Interviewer: The starting design is a 65-residue minibinder against hydroxyacylglutathione hydrolase from Enterobacteriaceae, possibly just one domain of the enzyme.

The target sequence is MNLISIPAFQDNYIWVLSENNGRCIIVDPGEAAPVLAAIEENQWQPEAILLTHHHQDHVGGVKQLREKFPSIVVYGPAETQDKGVTQVVGDGDRLSILGHDFPFSLRQVTH

The binder starts as MEEEEEDEEFEEAIRERRRFNQRILEELNARLENGEGDETWHEVLDIIVDVTIWQLRLKLERRQR

Predicted complex (target, then binder):
Amino acid sequence: MNLISIPAFQDNYIWVLSENNGRCIIVDPGEAAPVLAAIEENQWQPEAILLTHHHQDHVGGVKQLREKFPSIVVYGPAETQDKGVTQVVGDGDRLSILGHDFPFSLRQVTH
Amino acid sequence: MEEEEEDEEFEEAIRERRRFNQRILEELNARLENGEGDETWHEVLDIIVDVTIWQLRLKLERRQR
Repeated sequence: MNLISIPAFQDNYIWVLSENNGRCIIVDPGEAAPVLAAIEENQWQPEAILLTHHHQDHVGGVKQLREKFPSIVVYGPAETQDKGVTQVVGDGDRLSILGHDFPFSLRQVTH
Repeated sequence: MEEEEEDEEFEEAIRERRRFNQRILEELNARLENGEGDETWHEVLDIIVDVTIWQLRLKLERRQR
């Protein structure tokens, strides 16, 4: 497995965790363009998106990514359910991502 | 003058964020290279989520200054 971070906006980072076979998960794709460019360059097959928070600079690329990859699963906490999430997750829910089992822990932002 | 100083402070904060992000990226990739199964995968993804939320909290605190 390999991890990269893609700069987005001035001070945001989109994370992509990929397997050697090109299967990958994307964390907080705030904009689609740099992610799509990276997918094409690396010939990745994105299977999931994980959203940490509802702010637009973390979720803004979700709709365009879903249009390009209609089977992609979008995990996110309840606050993100109107941001293109396909599977709402709560604290302690178990996600299956890239064949791995991931117990989700909910985090809070003070605002 | 004050605008130039604020721009430099902002640019330095962005450079510090870049250095921190690069350090985290290197540490997590080293862990993935040495890792064994789901335990390493879970740990890496957990750290990514934690770092993301921590950086968001810092950003909000700076705006309230």

How does it sit?

Designer: Its two helices lie across target strands and loops. Helix 1 runs along the target's N-terminal strands, while helix 2 reaches from target His100 and Phe102 toward Arg107 and His55. All structures and binding effects here are predictions from modelled interfaces, not measurements.

Interviewer: Take p.Asp38His/p.Arg57Leu. In helix 2, Asp38 hydrogen-bonds to target His100, and Arg57 to the backbone of target Gln108.

Designer: The mutant underperforms the starting design in silico. His38 only grazes target Asp101, and Leu57 rests on target Val109. Losing either hydrogen bond could be responsible.

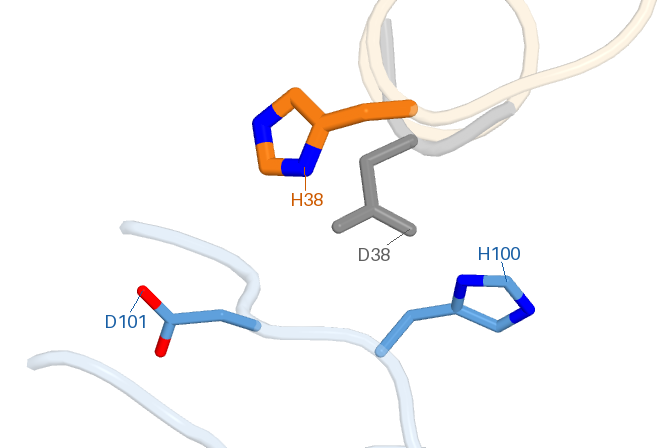
Binder change p.Asp38His near target His100 and Asp101, with the old side chain gray, the new one orange and target residues blue. In every panel, a dashed line is a polar contact in that particular model; some don't hold up in repeat predictions, and the text doesn't count them.

Interviewer: What about p.Phe10Asp/p.Leu60Ile? Phe10 in helix 1 leans on target Gln10, and Leu60 in helix 2 brushes target Val109.

Designer: The pair is predicted to be tolerated, with no gain. Asp10 has no stable partner, and Ile60 skims target His55 and Val109. These outlying contacts probably contribute little.

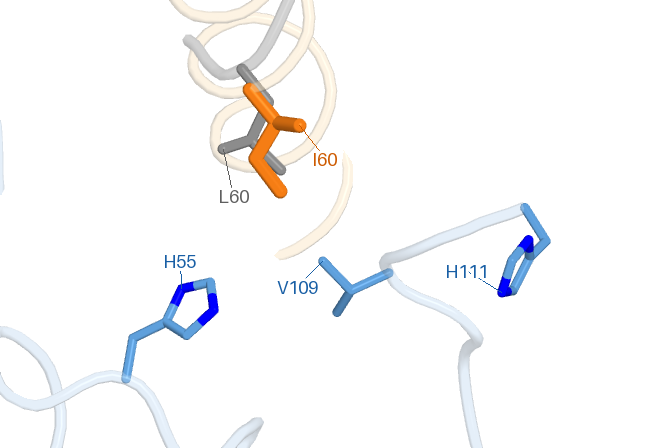
Binder change p.Leu60Ile beside target His55 and Val109.

Interviewer: And p.Arg17Ser? This helix 1 arginine lies against target Asp11 and bonds to its backbone.

Designer: It ranks about level. Ser17 hydrogen-bonds to target Tyr13 instead, and binder Trp41 gains a bond to target His100, which may compensate.

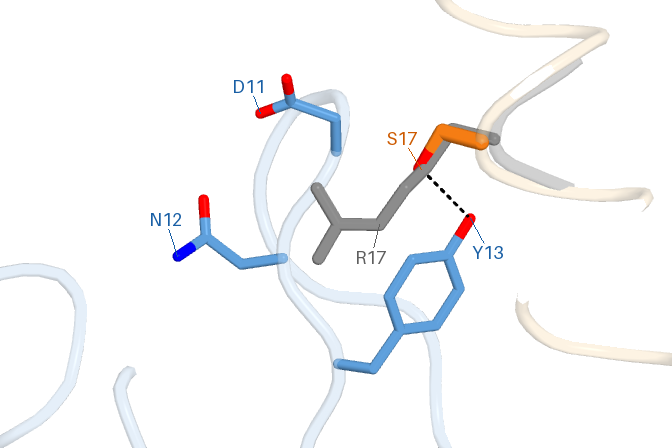
Binder change p.Arg17Ser with target Asp11, Asn12 and Tyr13.

Interviewer: In p.Leu28Ala/p.Lys59Gln, the helix 1 leucine starts against target Leu3, and the helix 2 lysine forms salt bridges with target Asp11 and Asp57.

Designer: Predicted affinity falls. Ala28 hardly reaches target Leu3, and neutral Gln59 manages a hydrogen bond to target Asp11 but cannot pair charges. Reduced packing and lost electrostatic attraction are both plausible causes.

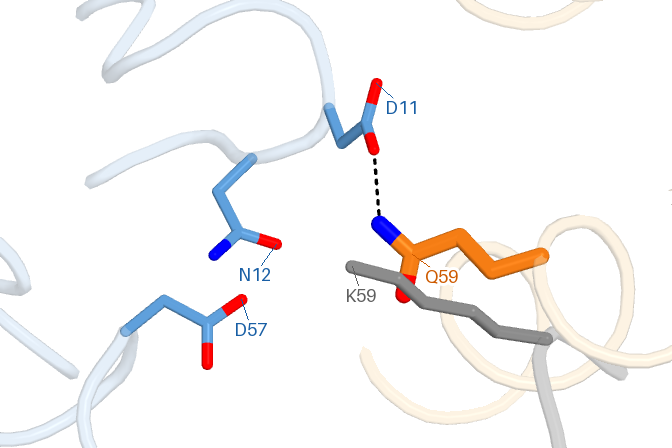
Binder change p.Lys59Gln with target Asp11, Asn12 and Asp57.

Interviewer: How does p.Ile14Val/p.Asn21Leu fare? In helix 1, Ile14 grazes target Gln10, while Asn21 bonds to target Ser5 and nestles against Tyr13 and Trp15.

Designer: It scores below the starting design. Val14 remains marginal. Leu21 keeps the aromatic contacts but cannot bond to the serine, and binder Ile24 loses target Trp15. Position 21 may need its polar group.

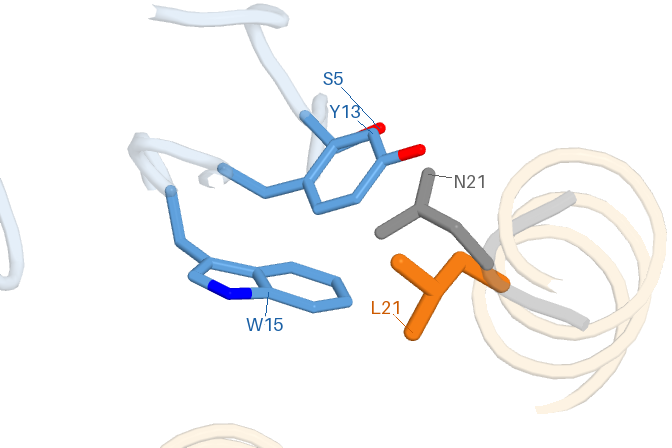
Binder change p.Asn21Leu with target Ser5, Tyr13 and Trp15.

Interviewer: Consider p.Leu45Lys/p.Ile48Leu in helix 2. Leu45 touches target Leu50 and Phe102, and Ile48 touches target Leu3, Trp15 and Val27.

Designer: This ranks lower, and the binder shifts. Lys45 lies on target Phe102 and Pro103, while Leu48 moves to target Leu17, Ile25, Ile97 and Phe102. A charge probably suits this hydrophobic patch poorly, though the altered shape at 48 may also matter.

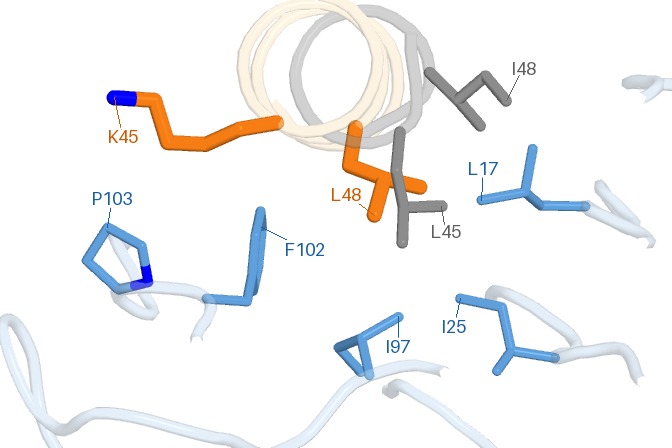
Binder changes p.Leu45Lys/p.Ile48Leu near target Leu17, Ile97 and Phe102, with the old binder laid onto the new pose.

Interviewer: What of p.Phe10Tyr/p.Asn21Ala? Phe10 contacts target Gln10, and Asn21 contacts target Ser5, Tyr13 and Trp15.

Designer: The combination is predicted to be damaging. Tyr10 only skims target Gln10, and Ala21 retains just target Tyr13. Since position 10 tolerates aspartate in another mutant, the missing asparagine is the likelier cause.

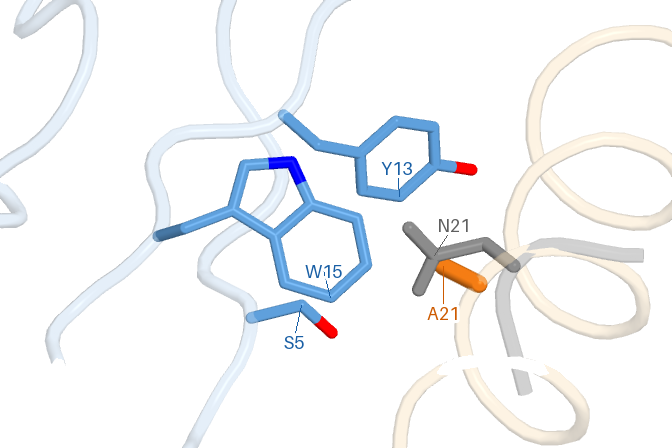
Binder change p.Asn21Ala with target Ser5, Tyr13 and Trp15.

Interviewer: Then p.Asn21Leu/p.Asn29Met. These helix 1 asparagines hydrogen-bond to target Ser5 and the target Leu3 backbone, respectively.

Designer: Predicted affinity falls sharply, and no reliable binding arrangement emerges, so there are no new contacts to interpret. Neither replacement side chain can make those bonds, which may help align the helix with the strand.

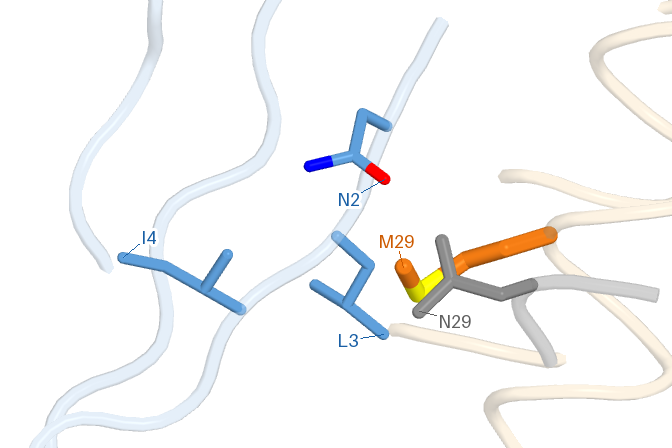
Binder change p.Asn29Met near target Asn2, Leu3 and Ile4, with the mutant laid onto the earlier design's pose.

Interviewer: How about p.Arg17Gln/p.Thr52Ser? Arg17 bonds to the target Asp11 backbone. Binder Thr52, in helix 2, lightly touches target Trp15, Asp28, Thr52 and His58.

Designer: There is little change in rank. Gln17 preserves the backbone bond, and Ser52 hydrogen-bonds to target Asp28 and His58. Losses elsewhere, including binder Arg57's bond to target Gln108, may offset that.

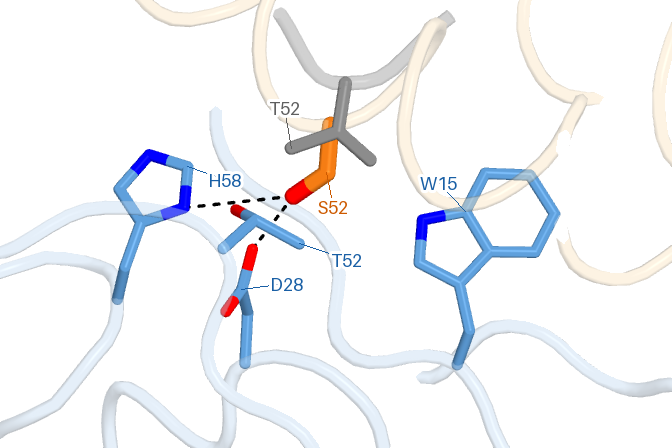
Binder change p.Thr52Ser among target Trp15, Asp28, Thr52 and His58.

Interviewer: And p.Trp41Phe/p.Val49Ile in helix 2? Trp41 sits among target Met1, Leu17, Ile97, His100 and Phe102, and Val49 meets target Thr52 and Arg107.

Designer: This outperforms the starting design in silico and becomes the best design so far. Phe41 keeps the same neighbors with a smaller ring, while Ile49 additionally reaches target Leu50 and Phe102. Fuller hydrophobic packing is a likely reason, though neither change is isolated.

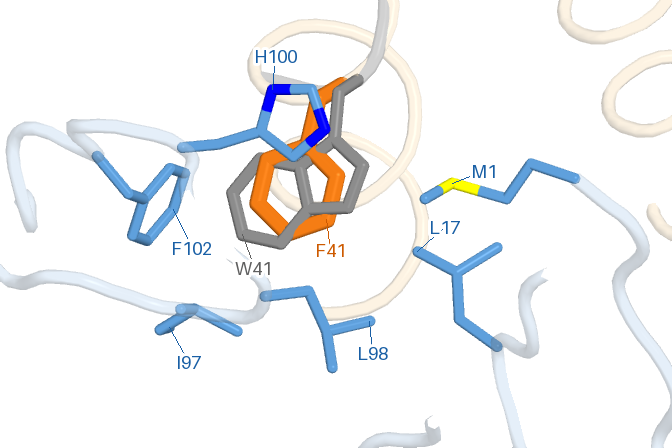
Binder change p.Trp41Phe among target Met1, Leu17, Ile97, His100 and Phe102.

Interviewer: On that background, what does p.Leu28Gln/p.Arg57Glu do? Leu28 covers target Leu3, and Arg57 bonds to the backbone of target Gln108 and Val109.

Designer: It ranks below the best design so far. Gln28 still meets target Leu3, while Glu57 bonds to the target Thr110 backbone instead. Either a polar group against leucine or the loss of arginine's hydrogen-bond donors could explain it.

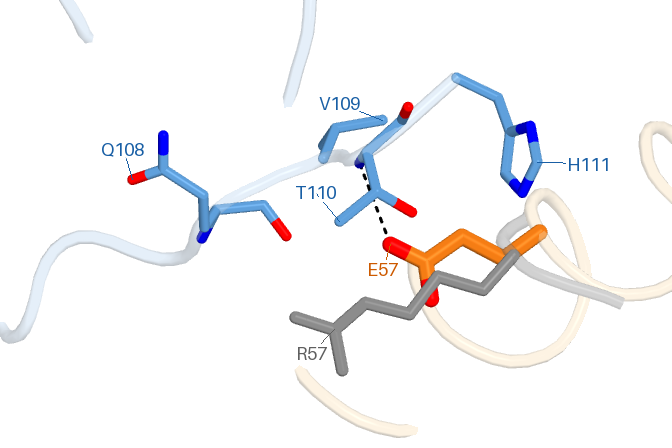
Binder change p.Arg57Glu beside target Gln108, Val109 and Thr110.

Interviewer: Take p.Leu32Gln/p.Ile49Tyr. Leu32 in helix 1 touches target Met1, Asn2 and Leu17, and Ile49 touches target Leu50, Thr52, Phe102 and Arg107.

Designer: It is predicted to be severely damaging. Gln32 bonds to the target Asn2 backbone but leaves Leu17. Tyr49 trades target Leu50 and Phe102 for Phe104, and binder Asn21 loses its bond to target Ser5. The bulky ring may unsettle the fit, compounding lost packing at 32.

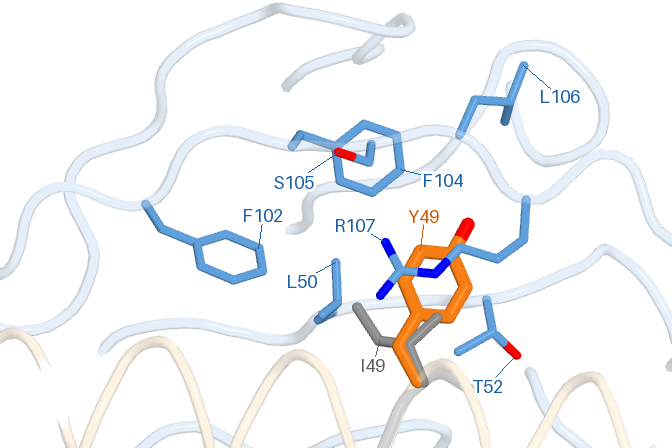
Binder change p.Ile49Tyr near target Leu50, Thr52, Phe102, Phe104 and Arg107.

Interviewer: What about p.Leu32Ala/p.Asp50Glu? Leu32 has those same neighbors, and Asp50 in helix 2 forms a salt bridge with target Arg107.

Designer: The mutant underperforms in silico. Ala32 reaches only target Met1, and Glu50 scarcely meets the arginine. Side-chain length seems to matter: keeping the charge does not guarantee keeping the bridge.

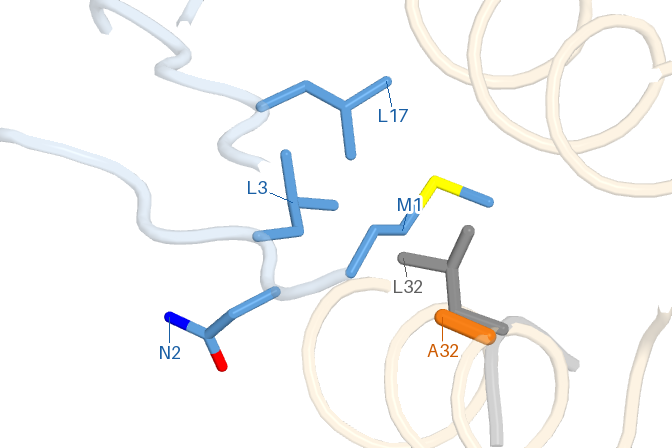
Binder change p.Leu32Ala with target Met1, Asn2 and Leu17.

Interviewer: And p.Gly37Ser, in the connecting loop, where glycine brushes target His100?

Designer: Predicted affinity holds about steady. Ser37 makes the same glancing contact, so this position probably adds little. The glycine stays.

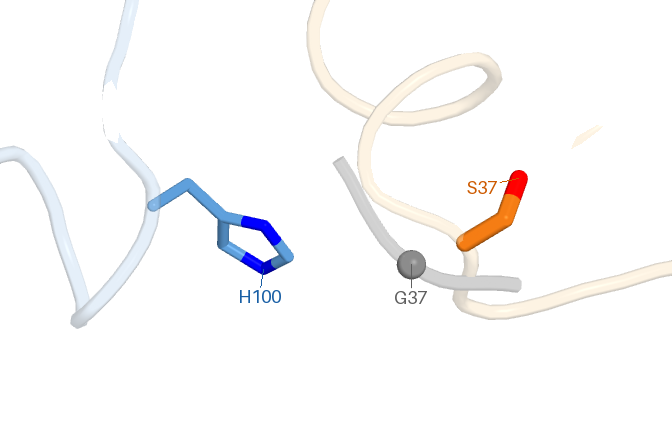
Binder change p.Gly37Ser beside target His100.

Interviewer: Consider p.Ile14Ser/p.Ile49Trp. Ile14 now rests on target Gln10 and Asp11, and Ile49 sits by target Leu50, Thr52, Phe102 and Arg107.

Designer: That scores below the best design so far. Ser14 has no lasting contact. Trp49, like tyrosine, reaches target Phe104 but gives up Leu50 and Phe102, suggesting that large rings fit poorly, although the serine may share the blame.

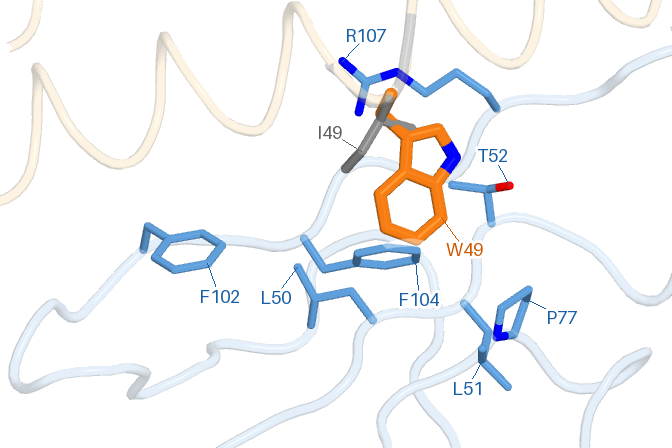
Binder change p.Ile49Trp near target Leu50, Phe102, Phe104 and Arg107.

Interviewer: How does p.His42Ser fare? This helix 2 histidine bonds to the target Asp101 backbone and lies against that residue, Phe102 and Pro103.

Designer: It is predicted to be advantageous and is carried forward. Ser42 keeps the backbone bond and the target Phe102 contact. Its smaller size may let the helix settle closer, but the contacts don't clearly explain the gain, especially as binder Asp38 now approaches the like-charged target Asp101.

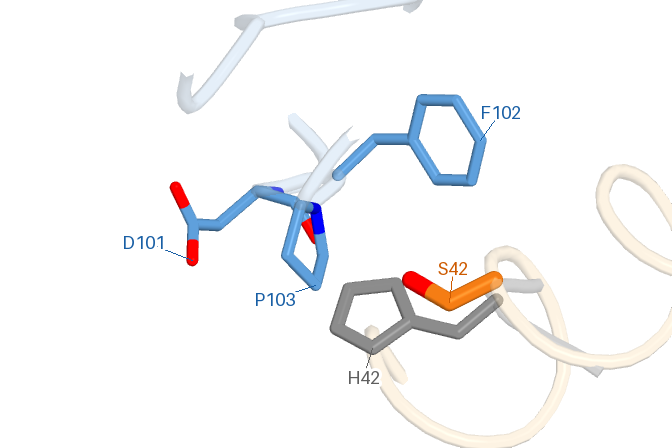
Binder change p.His42Ser with target Asp101, Phe102 and Pro103.

Interviewer: What of p.Leu28Glu/p.Gln64Glu? Leu28 contacts target Leu3, while Gln64, near the end of helix 2, has no regular target partner.

Designer: Predicted affinity falls. Glu28 stays against target Leu3 and Glu64 remains unengaged, while binder Leu32 and Phe41 lose target Leu17. A charge beside the hydrophobic patch is the likelier problem.

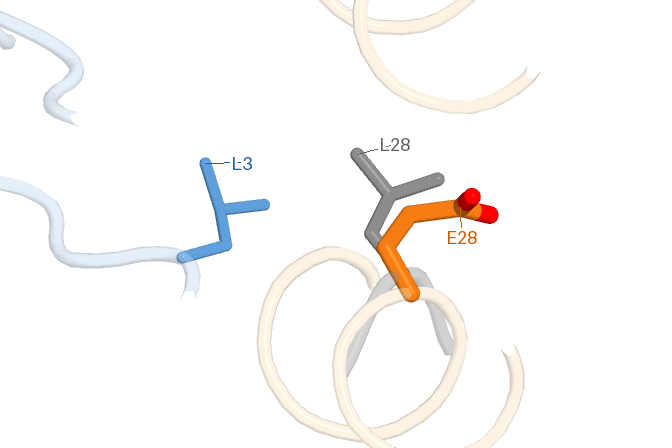
Binder change p.Leu28Glu beside target Leu3.

Interviewer: And p.Thr52Gln/p.Leu56Ser in helix 2? Binder Thr52 now rests on target Thr52, and Leu56 on target His53, His55 and Val109.

Designer: The mutant ranks higher and is kept. Gln52 hydrogen-bonds to target Trp15, Asp28 and the Tyr13 backbone, while Ser56 bonds to target His53 and His58. Both appear to satisfy a polar pocket, so the credit cannot be divided.

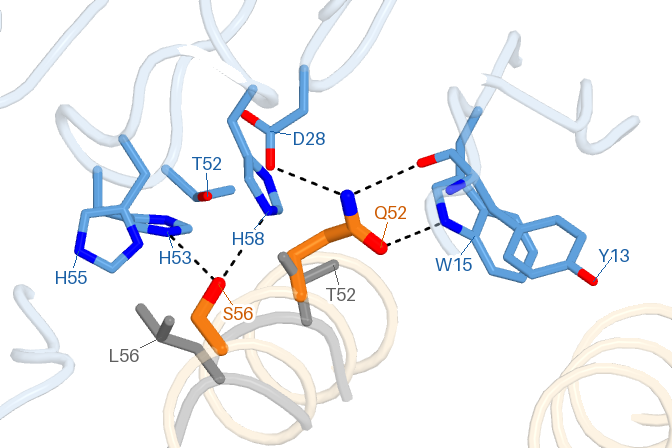
Binder changes p.Thr52Gln/p.Leu56Ser among target Tyr13, Trp15, Asp28, His53 and His58.

Interviewer: Which design is best overall?

Designer: That one, carrying p.Trp41Phe/p.His42Ser/p.Val49Ile/p.Thr52Gln/p.Leu56Ser. It ranks far above the start, with a confidently predicted interface.

Its sequence is MEEEEEDEEFEEAIRERRRFNQRILEELNARLENGEGDETFSEVLDIIIDVQIWQSRLKLERRQR

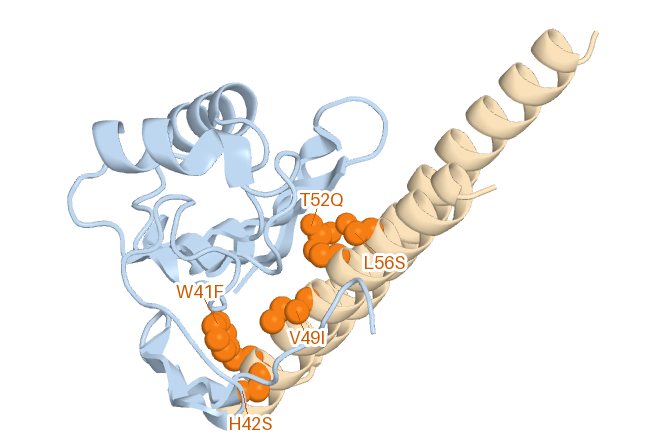
The final complex, with the target pale blue, the binder pale orange and side chains that differ from the start as orange spheres.

Interviewer: So what does this target want from a binder?

Designer: The predictions favor a hydrophobic center of binder Leu28, Leu32, Phe41, Leu45, Ile48 and Ile49, covering target Leu3, Leu17, Leu50 and Phe102. Around it they favor well-placed hydrogen bonds: binder Asn21 and Asn29 along the N-terminal strand, Asp38, a small Ser42 and Arg57 along the target loops, and Gln52 and Ser56 in the pocket by target Asp28 and His58. Binder Asp46 and Asp50 pair with target Arg107, and binder Lys59 with target Asp11 and Asp57.

Binder positions 10, 17, 37 and 60 look more forgiving. Although much of the evidence comes from paired changes, the predictions argue against polar or undersized residues in the hydrophobic center, large rings at 49, nonpolar replacements for the asparagines, and disturbing the salt bridges.